# A nanobody against the helical surface of a thioesterase

A glutamate that offers both its side chain and its backbone for hydrogen bonding marked one edge of this site on a thioesterase from Actinomycetes. Nearby lay a nonpolar patch, a glycine-containing loop and an acidic stretch of helix. Nothing described here was made or tested in a laboratory, so every structure and binding effect is a prediction.

Target sequence: MLPVRRRVEHSDTDAYGVVHFARYPAMQETALLDNLERLGVGLAVLAEEGLGLIVVEARTRYHAPARYPDELTLEPVVGHLGIARARIDTLIRRTTDGAELASGSLVVALTDRLTGAPRTLSPALHTVLEENRSDVRP

Starting nanobody: QVQLQESGGGLVQAGGSLRLSCKASGIVGRIRITTWYRQAPGKERELVALITRKGGTFTVDSVKGRFTISRDNVQNTVYLEMNNLKPEDTAVYYCNAITSGEAREYWGQGTQVTVSS

Residues are numbered sequentially along each chain, without an antibody numbering scheme. The nanobody's CDR2 covered the target's Pro123 and that glutamate, Glu131, while CDR1 and CDR3 met the stretch from Glu37 to Glu48. Each mutant carried one replacement in the running best.

## CDR2 at the proline patch

Against the running best, the Phe58 to Tyr mutant lost heavily on predicted affinity. The binder's Phe58 had rested on the target's Pro123. The mutant could not be placed reliably, so any explanation is tentative, but the added hydroxyl may have lacked room or a partner.

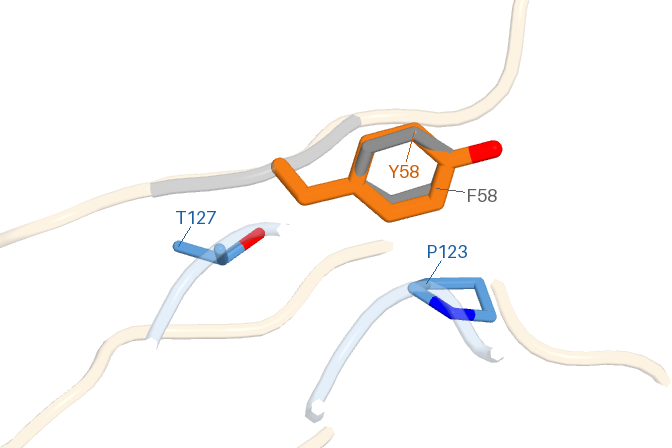
Phe58 to Tyr, overlaid on the earlier pose near Pro123 and Thr127, with the old side chain gray, the new one orange and target residues blue. In every panel, a dashed line is a polar contact in that particular model; a bond that most other predictions lack is treated as absent in the text.

After Leu50 to Glu, the binder was predicted to bind far more loosely. Leu50 had covered the target's Pro123, Ala124 and Thr127, and no dependable pose emerged with glutamate. Burying a charge against this largely nonpolar patch was probably costly.

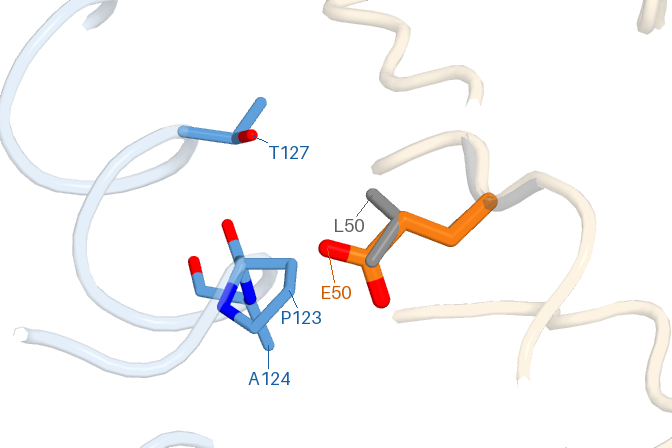
Leu50 to Glu, overlaid on the earlier pose beside Pro123, Ala124 and Thr127.

## CDR1 and CDR3 at the glycine loop

Summary for Arg32 to Lys: a large predicted setback. Arg32, in CDR1, had hydrogen-bonded to the backbone of the target's Arg38 and lain against Leu39 and Gly40. Lysine kept the charge but lacked arginine's broad hydrogen-bonding group, and the mutant's position was uncertain.

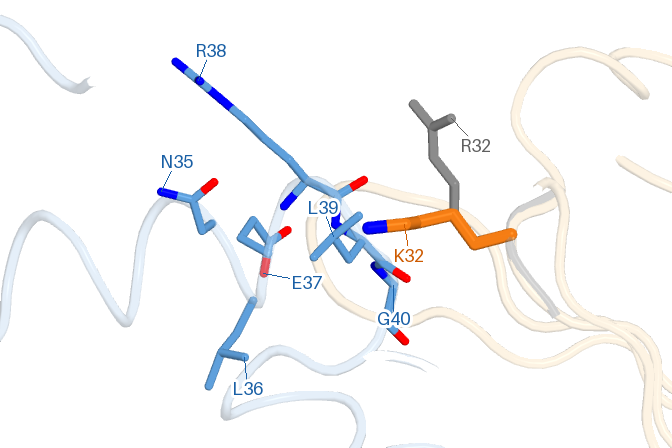
Arg32 to Lys, overlaid on the earlier pose near Arg38, Leu39 and Gly40.

The Arg32 to Gln mutant won by a wide margin on predicted affinity and became the running best. Glutamine gave up the hydrogen bond but fitted against the target's Arg38, Leu39 and Gly40. A neutral side chain may have suited the positive Arg38 better, although charge cannot explain why lysine fared so much worse than arginine.

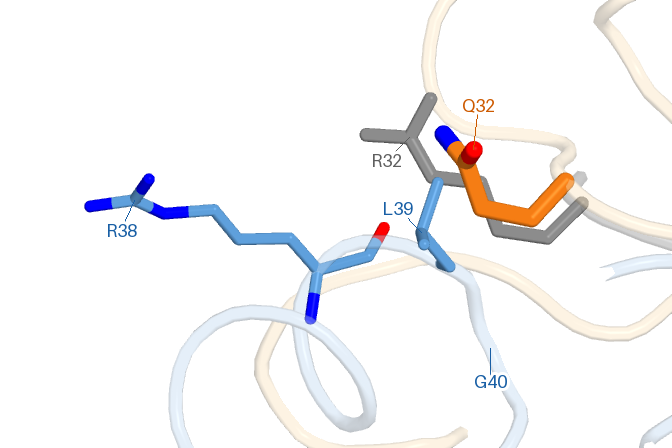
Arg32 to Gln beside Arg38, Leu39 and Gly40.

After Ile98 to Ser, the binder was expected to bind tighter, and the replacement was kept. Ile98, in CDR3, had pressed on the target's Gly40 and Val45, whereas serine hydrogen-bonded to the Gly40 backbone, which glycine leaves accessible.

Neighbouring contacts also adjusted and may have contributed. The binder's Ile33 reached Val128, its Glu105 touched Val45 and approached the like-charged Glu49, and its Lys54 lost a hydrogen bond to the Glu131 backbone.

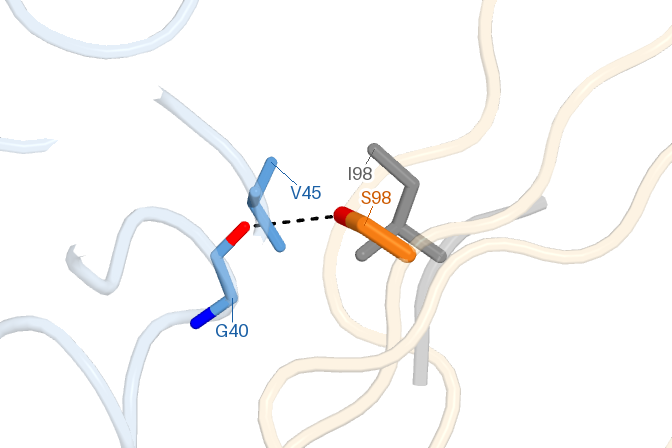
Ile98 to Ser beside Gly40 and Val45.

## Along the helix from Pro123 to Asn132

Summary for Gly56 to Ser: a major setback in predicted binding. The backbone of Gly56, in CDR2, had hydrogen-bonded to the target's Glu131, but serine held no stable contact. The binder shifted, separating its Thr52 from Thr127 and breaking Ser98's bond to Gly40. The loop may have needed a backbone shape that glycine adopts most easily.

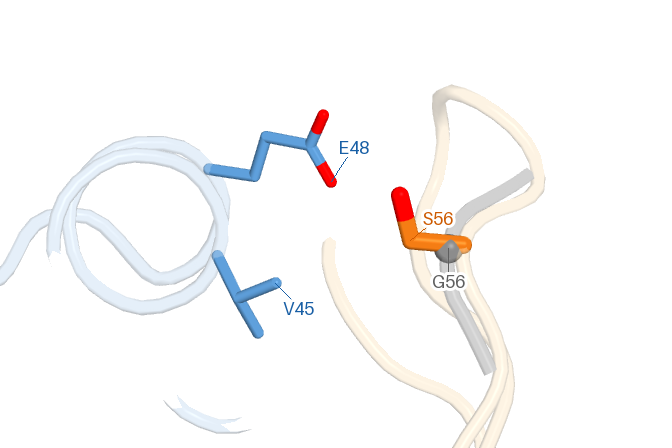
Gly56 to Ser, with the old binder overlaid on the new pose and Val45 and Glu48 drawn.

Against the running best, the Leu50 to Val mutant lost on computed affinity. Where leucine had covered the target's Pro123, Ala124 and Thr127, the shorter valine only grazed the first two. The binder's Ile33 gained contact with Ala124, apparently without compensating. Together with the glutamate result, this suggested that position 50 needed reach as well as nonpolar character.

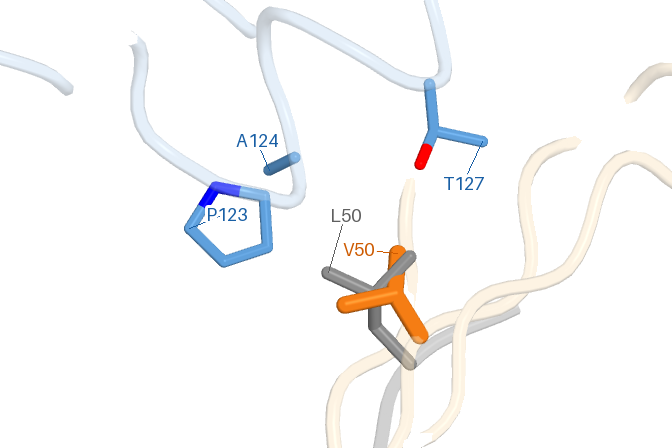
Leu50 to Val beside Pro123, Ala124 and Thr127.

After Lys54 to His, predicted binding was much weaker. Lys54, in CDR2, had lain against the target's Glu131 and hydrogen-bonded to Asn132. Histidine, shorter and mostly uncharged, yielded no trustworthy pose, perhaps because it could neither reach the asparagine nor complement the glutamate.

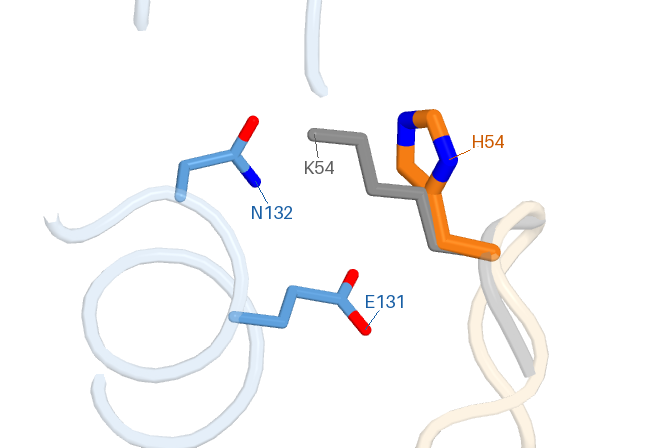
Lys54 to His, overlaid on the earlier pose near Glu131 and Asn132.

Summary for Ile33 to Gln: a severe predicted setback. Ile33, in CDR1, had made a hydrophobic contact with the target's Val128. The mutant's placement was unresolved, but a polar amide would plausibly lose water there without gaining a hydrogen bond.

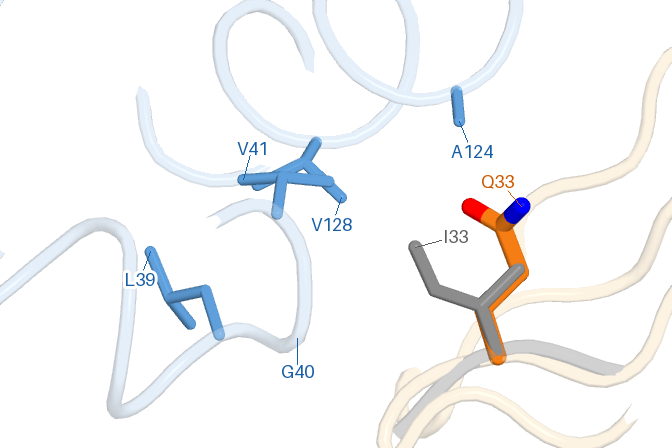
Ile33 to Gln, overlaid on the earlier pose near Leu39, Val41, Ala124 and Val128.

## CDR3 at the acidic stretch

The Ala103 to Gly mutant beat the running best on predicted affinity and took its place. Alanine had brushed the target's Glu37, Ala44 and Val45, and glycine brushed only the last two. The benefit seemed to arise nearby: the binder's Gly101 formed a backbone-to-backbone hydrogen bond with Glu37, and its Glu105 settled against Glu48. Removing the methyl group may have let the loop lie closer.

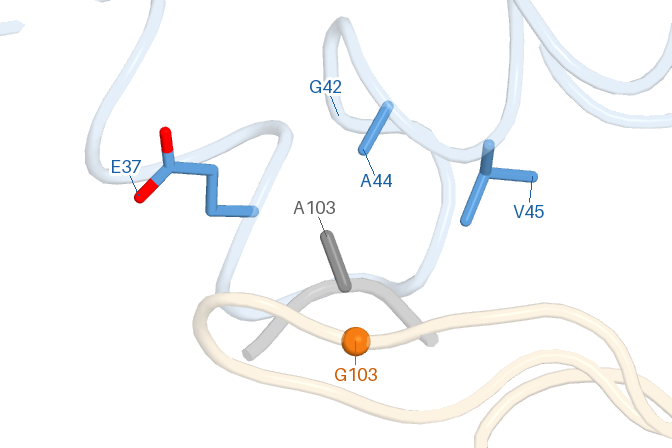
Ala103 to Gly beside Glu37, Ala44 and Val45.

After Glu105 to Arg, the binder was expected to bind about as before, so glutamate stayed. Both side chains lay against the target's Val45, Glu48 and Glu49. Arginine removed the like-charge pairing with those glutamates, but it formed no salt bridge, and the backbone hydrogen bond to Glu48 disappeared. These effects may have cancelled.

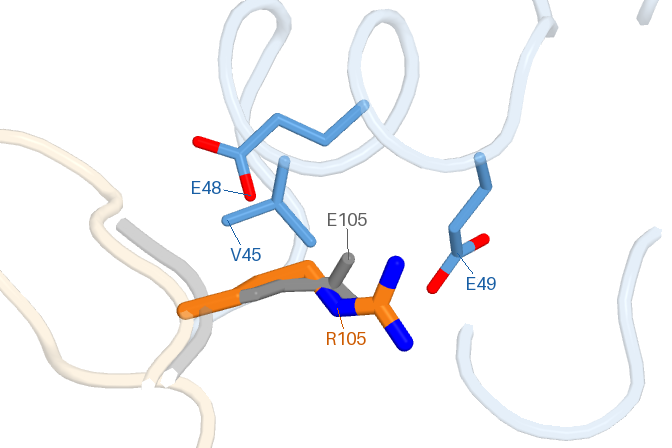
Glu105 to Arg beside Val45, Glu48 and Glu49.

## Positions in CDR2 and CDR3

Summary for Gly56 to Ser, now with Gly103 present: again a large predicted setback. The backbone hydrogen bond to the target's Glu131 had persisted in the running best, while this mutant had no convincing pose. The repeat supported the idea that this spot needed glycine.

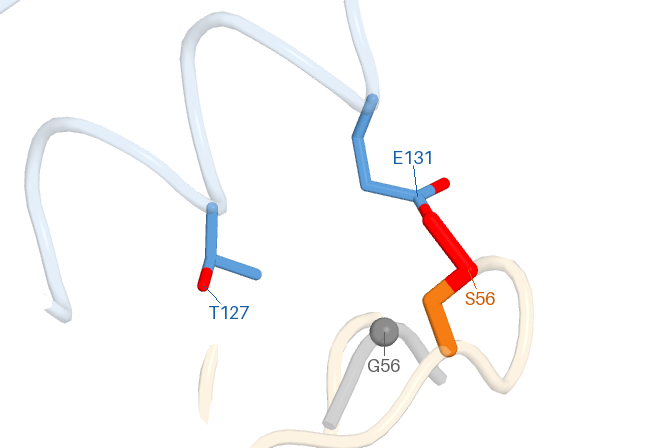
Gly56 to Ser with Thr127 and Glu131 drawn.

Against the running best, the Arg104 to Glu mutant lost badly on modelled affinity. Arg104 had begun in a salt bridge with the target's Glu37 but by now only skimmed Val45 and Glu48. Glutamate made no lasting contact, and the binder's Glu105 lost its backbone bond to Glu48. Another negative charge was probably repelled by this acidic surface.

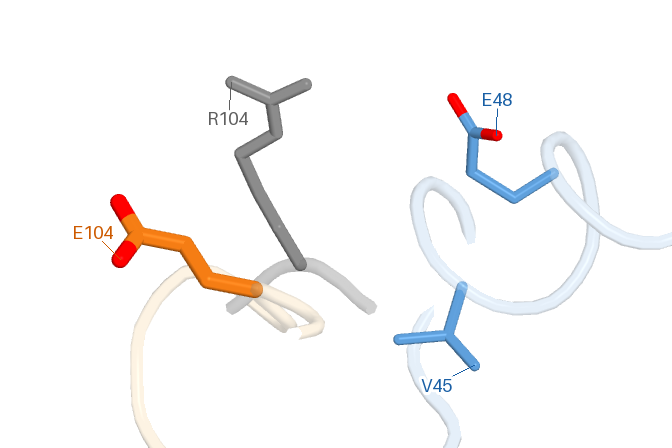
Arg104 to Glu near Val45 and Glu48.

After Gly103 to Met, the binder was predicted to bind more loosely. Methionine sat against the target's Ala44, which glycine had scarcely reached, but the binder's Gly101 lost its backbone bond to Glu37. As with alanine, a side chain here seemed to obstruct the more valuable contact.

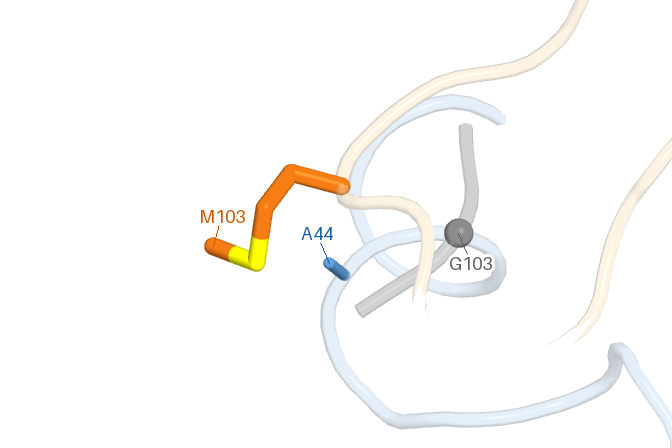
Gly103 to Met beside Ala44, with the old binder overlaid on the new pose.

Summary for Phe58 to Ile: a steep drop in predicted affinity. Isoleucine made only glancing contact with the target's Pro123 and Thr127, and the binder's Leu50 came away from Thr127. Given the tyrosine result too, the proline appeared to favor a flat ring without a hydroxyl.

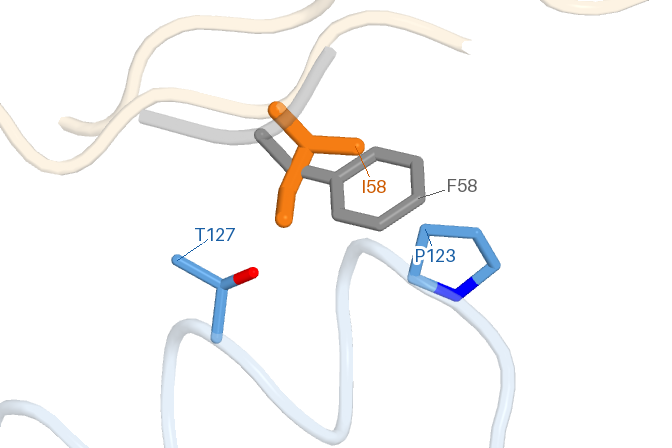
Phe58 to Ile beside Pro123 and Thr127.

## What the target wants from a binder

The best design combined Arg32 to Gln, Ile98 to Ser and Ala103 to Gly. It had a confidently modelled interface and was predicted to bind far better than the starting nanobody.

Final nanobody: QVQLQESGGGLVQAGGSLRLSCKASGIVGRIQITTWYRQAPGKERELVALITRKGGTFTVDSVKGRFTISRDNVQNTVYLEMNNLKPEDTAVYYCNASTSGEGREYWGQGTQVTVSS

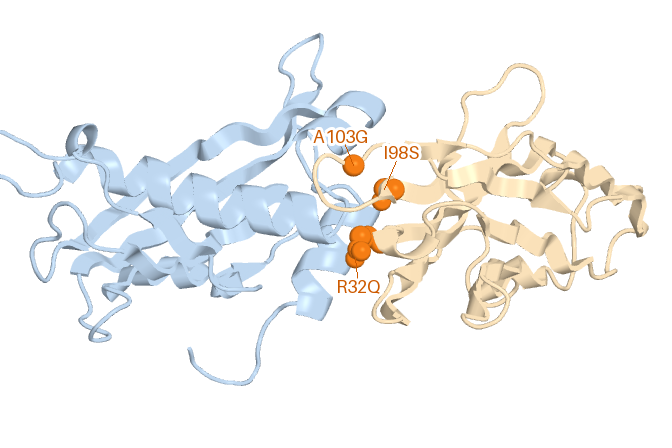
The final complex, with the target pale blue, the binder pale orange and the side chains that differ from the start as orange spheres.

The predictions favored nonpolar cover along the target's helix from Pro123 to Val128, supplied by the binder's Phe58, Leu50 and Ile33, alongside the unvaried Leu47. Around the target's Glu131 and Asn132, they favored the long, positive Lys54 and the flexible Gly56, with the unvaried Thr52 adding a hydrogen bond.

At the target's glycine loop, the preference was for neutral polar residues, the binder's Gln32 and Ser98. Glycine at binder position 103 appeared to let the CDR3 backbone reach the target's Glu37, while position 105 accepted either charge.

The predictions argued against polar or shorter side chains on the nonpolar patch, lysine at binder position 32, histidine at 54, added bulk at 56 or 103, and a negative charge at 104.